# A minibinder against a pyridoxamine 5'-phosphate oxidase domain protein

An arginine in a loop of the target offered a binder both a charged tip for pairing and a long aliphatic stem to lean against. The target was a pyridoxamine 5'-phosphate oxidase N-terminal domain-containing protein from Actinomycetes, and its partner was a 93-residue minibinder.

Target sequence: MTITPSAPAALSDDGLAFVREYHLATLTTLRPNGTPHVVAVGFTWDQEAGKARVITSGGSQKAVNAARGGYGAISSVDGGRWLTLEGPARVLDDPESVADAVQRYAERYRQPRINPARVVIEIDVTRILGTAAFKPAAEELTS

Starting binder: GEVLFTEDEVVLATVDFVEDYLDIDFLSDEQVAAIEARAREILAERGKADGLYSLADLRVVFLDMAERYAGGDEELLAEYRQEVSDAIAYLGR

Predicted starting complex, target first:
Amino acid sequence: MTITPSAPAALSDDGLAFVREYHLATLTTLRPNGTPHVVAVGFTWDQEAGKARVITSGGSQKAVNAARGGYGAISSVDGGRWLTLEGPARVLDDPESVADAVQRYAERYRQPRINPARVVIEIDVTRILGTAAFKPAAEELTS
Amino acid sequence: GEVLFTEDEVVLATVDFVEDYLDIDFLSDEQVAAIEARAREILAERGKADGLYSLADLRVVFLDMAERYAGGDEELLAEYRQEVSDAIAYLGR
């Protein structure tokens, strides 16, 4: 029996189209007492790395919660279509990571204003829920 | 105390406060301009001869935003006042 490394989480072509469309989402992070903090965010998806990213200010509650190395969940709903991307969260504040996240945000939404306190909440997505069309097909069963 | 800001730095921080602490993302250009103009009005009323503002000045501006966006909802305003305190504490680190 061979242990094979898990592939990064991935979206189907329809899922990729959904995360390129101009949709707001919620980000859920956990407070120290375990209650959820749930707020509106924009987010971007990095298919190659299997990561979702949110840009924000470093002192914001969502950033503080993510910095504790907790769990994050992003949920985006458009009528009957929906997508949740979740997994371990962390905060990146190095200039290269922030610049990359800003560029991806600008491509989906708009160029953000200059913010010297900007950080990136990055979710290493390990679980994808949502509209079945947004997940890769189990096409091994086609023949 | 000793952390000081230019007018432009306060204005930028105020827009960031509304977006990231009050979680009012995707502001229109008109909304951003209104926030900027209001912040400058408040700073002008406080009148710092050297053009430098303290965390106490930012707190006044951030409280004005909190009251504006709470829109008369007293419970939301209480939450927003906590966000002001958190933002000021972060900027003072």

All structures and all verdicts on binding came from computation, not measurement. Each candidate was made from the best design so far, called the baseline, and compared with it.

## D16N

The mutation D16N, in binder helix 1, greatly increased predicted affinity and set a new baseline. Asp16 had rested against target Asn115. Asn16 kept that contact and added a hydrogen bond to the backbone of target Ile114, while binder Asp20 gained one to Asn115. An amide can donate a hydrogen bond where a carboxylate cannot, which probably suited this loop.

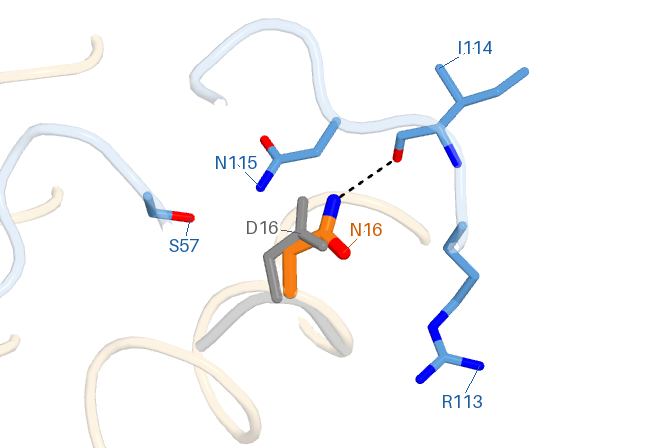
D16N beside target Arg113, Ile114 and Asn115, with the old side chain gray, the new one orange and target residues blue. Dashes in these pictures mark polar contacts in a single prediction; some don't hold up in repeat predictions, and the text doesn't count them.

## F26M

F26M, in the binder loop after helix 1, scored about level with the baseline and was set aside. Phe26 had lain against target Leu24, Tyr105 and Tyr109. The flexible methionine exchanged Tyr105 for target Tyr22, suggesting that this hydrophobic patch did not require an aromatic partner.

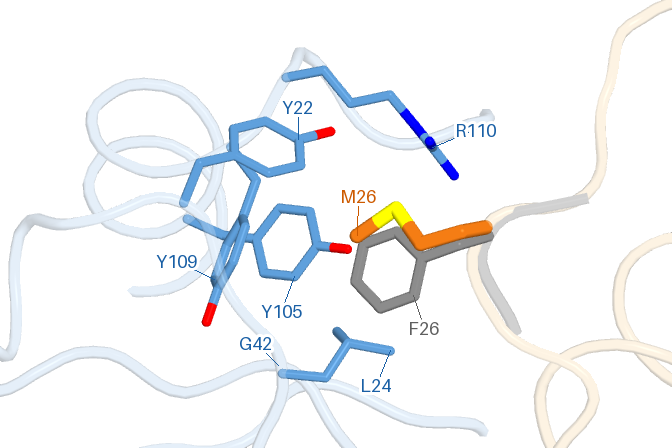
F26M among target Tyr22, Leu24, Tyr105 and Tyr109.

## F26I

F26I was predicted to be tolerated, without benefit, so Phe26 stayed. Of the phenylalanine's partners, the shorter, branched isoleucine reached only target Leu24. Elsewhere, binder Asn16 bonded to target Arg113 and binder Asp29 paired with target Arg110, while binder Asp20 lost its bond to target Asn115. Gains and losses may have cancelled.

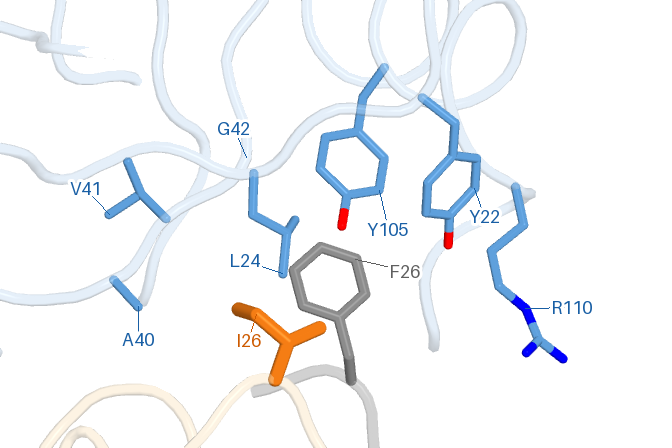
F26I with target Tyr22, Leu24, Tyr105 and Arg110.

## Y21H

The candidate carrying Y21H, in helix 1, outperformed the baseline in silico and replaced it. Tyr21 had contacted target Ser57, Gly59 and Ser60 and hydrogen-bonded to the Gly59 backbone. His21 merely rested against Gly59 and Ser60, so the contacts did not explain the gain. A smaller ring may have fitted more easily beside this loop.

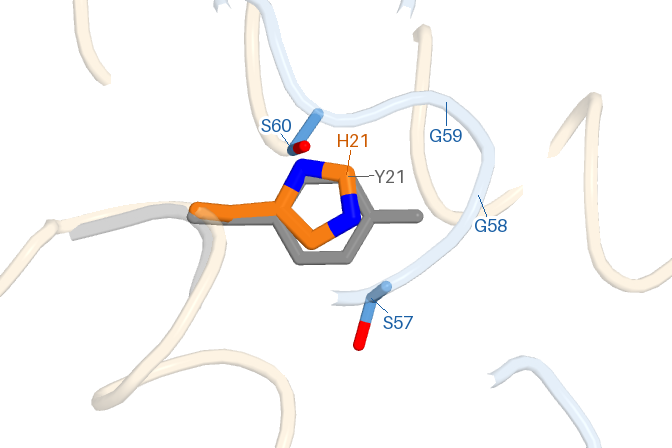
Y21H beside target Ser57, Gly58, Gly59 and Ser60.

## F26L

With F26L, predicted affinity was essentially unchanged, and the baseline stood. Leucine retained the phenylalanine's contacts with target Leu24 and Tyr109 and also reached target Tyr22 and Arg110. Neighbouring binder Asp25 met Leu24 and hydrogen-bonded to target Tyr105 and the Gly42 backbone. This wider footprint brought no evident advantage.

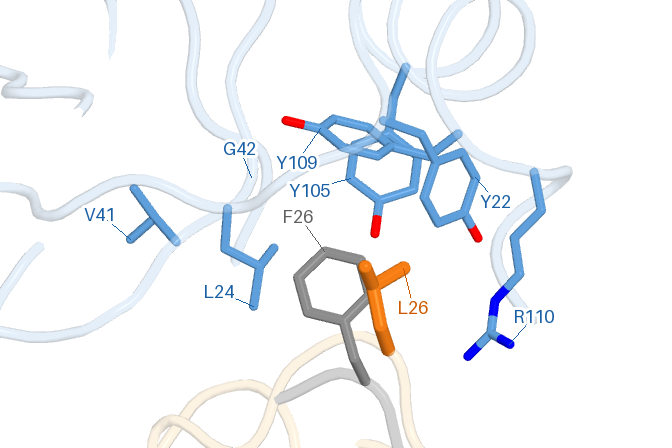
F26L among target Tyr22, Leu24, Tyr109 and Arg110.

## N16D and D20N

Together, N16D and D20N were predicted to be severely damaging, and neither was kept. Asp16 bonded to target Ser57 and Asn115 but lost the Ile114 backbone. Asn20 remained against target Thr56 and Ser57, yet gave up the aspartate's hydrogen bonds to Ser57 and Asn115. Binder Leu12 and Val15 also parted from target Arg113.

Exchanging acid and amide preserved the net charge of helix 1, so their placement appeared to matter. Reversing the favorable D16N could have accounted for much of the loss, and the share due to D20N remained unknown.

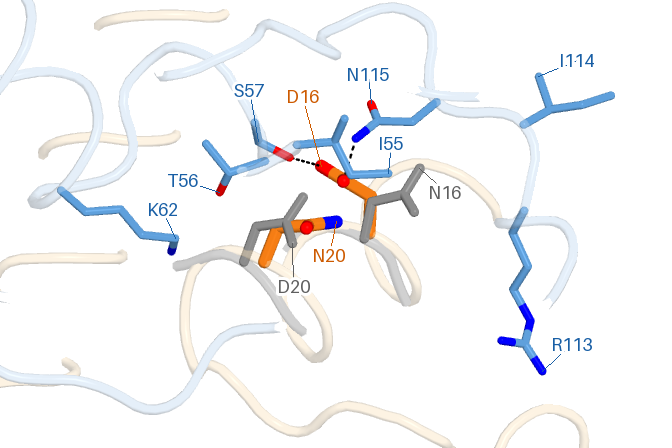
N16D and D20N with target Thr56, Ser57, Ile114 and Asn115.

## V32D and Y90K

Combining V32D in helix 2 with Y90K in helix 4 gave a candidate that scored far below the baseline and was dropped. Val32 had only grazed target Arg113, whereas Asp32 formed a salt bridge with target Arg110. Tyr90 had covered target Gly58, Gly59 and Ala117, but Lys90 found no lasting partner.

The binder shifted on the target, gaining contacts through its Asp23 and Asp25 while losing the packing of its Leu12 and the bond from its Asn16 to target Ile114. Glycines expose backbone on which a flat ring can lie, so removing the tyrosine plausibly contributed, although neither mutation was tested alone.

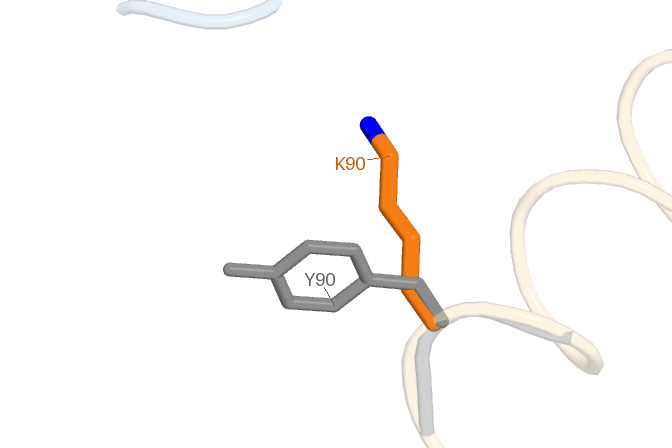
Y90K, with the old binder laid onto the new pose and no target residue near enough to draw.

## D25P and F26L

The loop mutations D25P and F26L were jointly predicted to be advantageous, and both entered the baseline. Asp25 had hovered near target Ala40, Val41 and Gly42, whereas Pro25 settled against target Leu24, Ala40 and Val41. Leu26 kept target Leu24 and Tyr109 and added Tyr22, Tyr105 and Arg110. The backbone of binder Leu27 also gained a hydrogen bond to that arginine.

Because F26L alone had been neutral on the same baseline, the gain pointed to proline, by itself or in concert with leucine. Its nonpolar ring probably suited this surface better than a carboxylate and may have stiffened the loop.

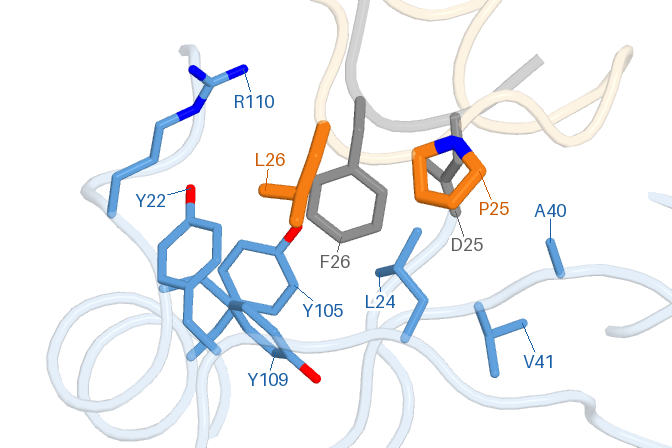
D25P and F26L among target Tyr22, Leu24, Ala40, Val41, Tyr105 and Tyr109.

## E83Q

E83Q, in helix 4, was expected neither to help nor to hurt and was not adopted. Both side chains lay against target Gln61 and hydrogen-bonded to its backbone, so the interaction apparently needed no charge.

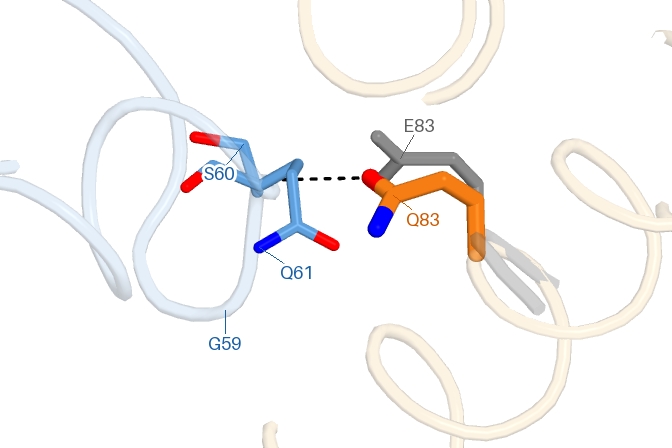
E83Q beside target Gly59, Ser60 and Gln61.

## E19Y and E79Q

Predicted affinity decreased sharply with E19Y and E79Q, and the pair was discarded. In helix 1, Glu19 had formed a salt bridge with target Arg113, which Tyr19 only brushed. In helix 4, Glu79 had been marginally in touch with target Arg31, and Gln79 held no persistent contact. Binder Pro25 also lost target Val41, and binder Leu26 lost target Tyr109 and Arg110. The broken salt bridge seemed the likelier cause, but the two mutations were not separated.

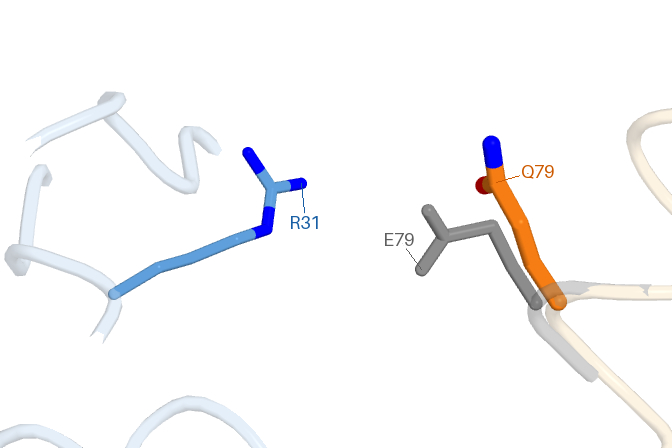
E79Q with target Arg31.

## V32E and Y90L

The candidate with V32E and Y90L underperformed in silico and was left behind. Glu32 replaced the valine's nonpolar contact on target Arg113 with salt bridges to target Arg110 and Arg113. Leu90 still touched target Ala117 but no longer covered Gly58 and Gly59. Even with an added bond from binder Asn16 to Arg113, the trade was unfavorable. Exposed salt bridges often yield little, and the loss could have reflected the missing ring, the acid at position 32, or both.

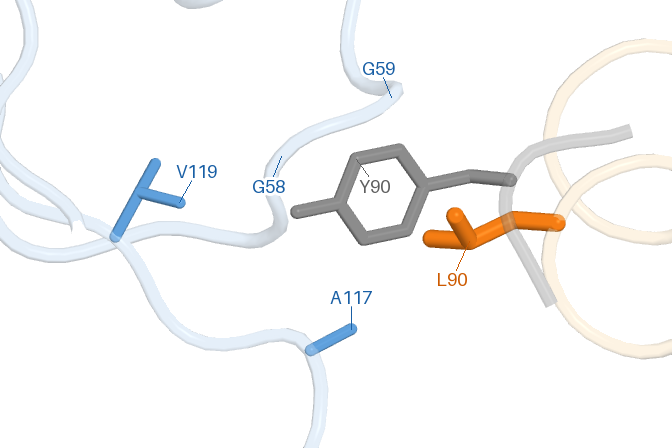
Y90L with target Gly58, Gly59 and Ala117.

## D20T

D20T scored about the same as the baseline, which kept Asp20. Threonine preserved the packing against target Thr56 and Ser57, the bond to the Ser57 side chain and the binder's backbone bond to target Lys62. Bonds to the Ser57 backbone and target Asn115 disappeared without evident cost. A small polar residue able to engage the serine hydroxyl therefore seemed sufficient.

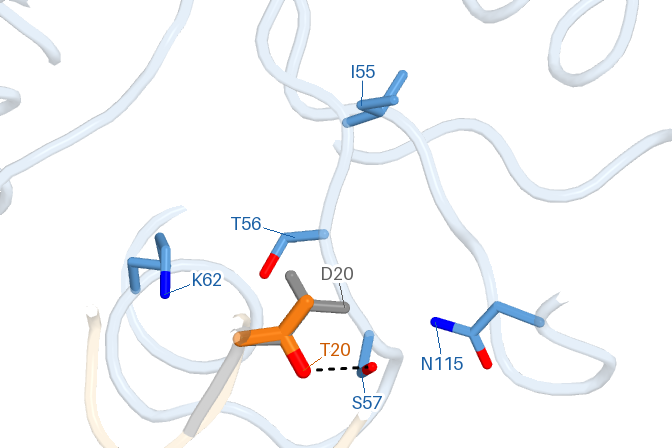
D20T beside target Thr56, Ser57, Lys62 and Asn115.

## D23P

In the binder loop, D23P was predicted to be tolerated but offered no gain and was not retained. Proline stayed against target Val39 while forfeiting the aspartate's salt bridge with target Lys62, which suggested that the charge pair contributed little overall.

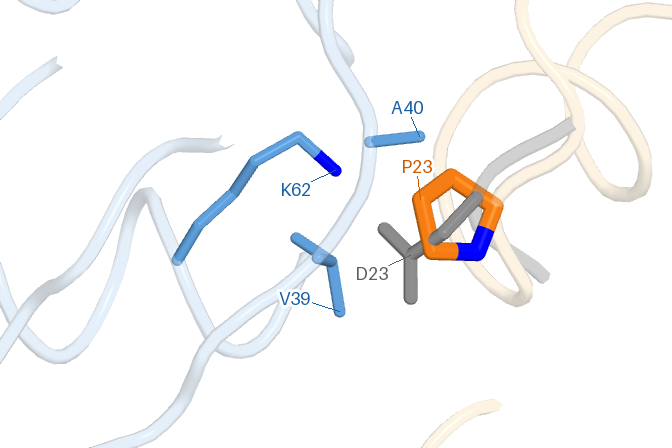
D23P with target Val39, Ala40 and Lys62.

## D23N

D23N left predicted affinity about where it was, and Asp23 remained. Asparagine replaced the salt bridge to target Lys62 with a hydrogen bond. Contact with target Val39 was common to all three residues seen here, whatever their polarity.

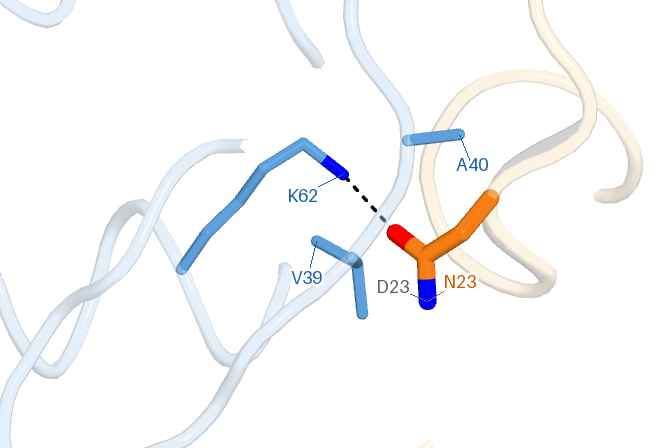
D23N with target Val39, Ala40 and Lys62.

## L12S and E41R

L12S and E41R together matched the baseline in silico and were not carried forward. In helix 1, Leu12 had leaned on target Arg113 and Ile114, which the small serine scarcely reached. Position 41, in helix 2, made no sustained contact with either charge. The leucine's packing appeared dispensable, unless the charge reversal masked a loss.

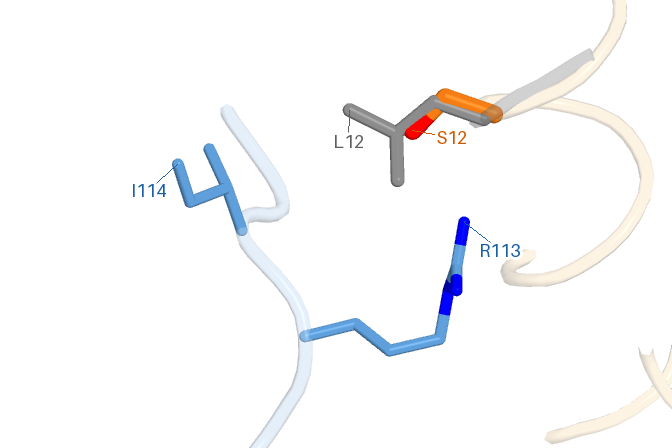
L12S with target Arg113 and Ile114.

## V32R and D86L

No appreciable change was predicted for V32R with D86L, and the baseline held. Arg32 gave up the valine's contact with target Arg113. In helix 4, Asp86 had skimmed target Gly59, whereas Leu86 lay against target Gln61. Binder Asn16 also gained a bond to Arg113. The mutations may have been individually neutral or may have offset each other.

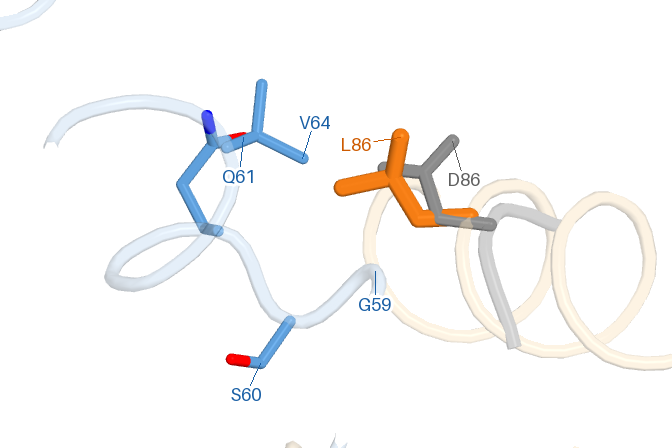
D86L with target Gly59, Ser60, Gln61 and Val64.

## L91Y

L91Y, in helix 4, scored on a par with the baseline and was passed over. Leucine had made only glancing contact with target Ala117, and tyrosine approached Ala117 and target Asn115 just as loosely. The position probably lay too far out for a larger ring to matter.

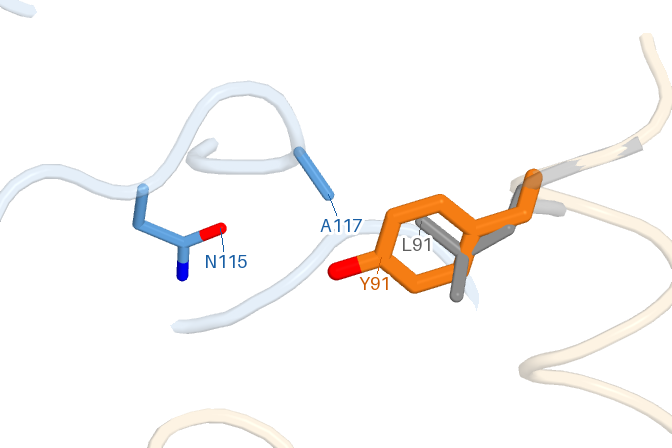
L91Y with target Asn115 and Ala117.

## V15M

V15M, in helix 1, was predicted to be neutral, so Val15 stayed. Both residues rested against target Arg113, and the longer methionine found no additional partner.

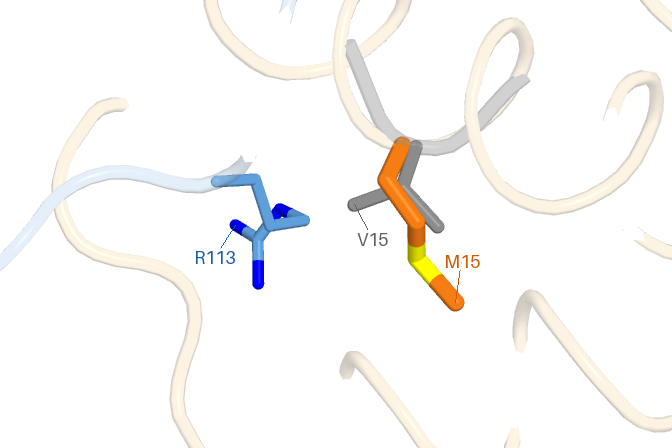
V15M beside target Arg113.

## The resulting design

The best design was the candidate that added D25P and F26L to D16N and Y21H. It scored far above the starting binder, and its interface was predicted with confidence.

Final binder: GEVLFTEDEVVLATVNFVEDHLDIPLLSDEQVAAIEARAREILAERGKADGLYSLADLRVVFLDMAERYAGGDEELLAEYRQEVSDAIAYLGR

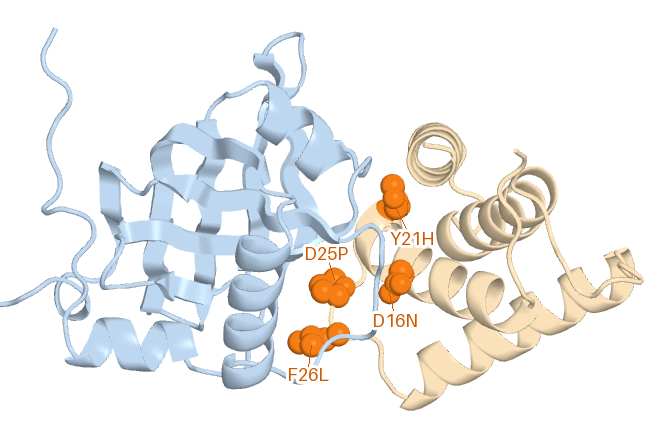
The whole final complex, with the target pale blue, the binder pale orange and the side chains that differ from the start as orange spheres.

## What the predictions favored

Along binder helix 1, the predictions favored well-placed polar groups: an amide at position 16 for the backbone of target Ile114, aspartate or threonine at 20 for target Ser57, and probably an acid at 19 for target Arg113. Histidine was preferred to tyrosine at 21.

In the binder loop, they favored proline at 25 with leucine at 26, facing the hydrophobic surface around target Leu24, Val41 and Tyr109. Before the proline was present, several hydrophobic residues served equally at 26. In helix 4, Tyr90 appeared worth keeping over target Gly58 and Gly59. Binder positions 15, 23, 83 and 91 accepted the alternatives tried.

The predictions argued against aspartate at binder positions 16 and 25. On the less certain evidence of paired mutations, they also argued against giving up Glu19, or trading the ring at 90 for new salt bridges from an acid at 32.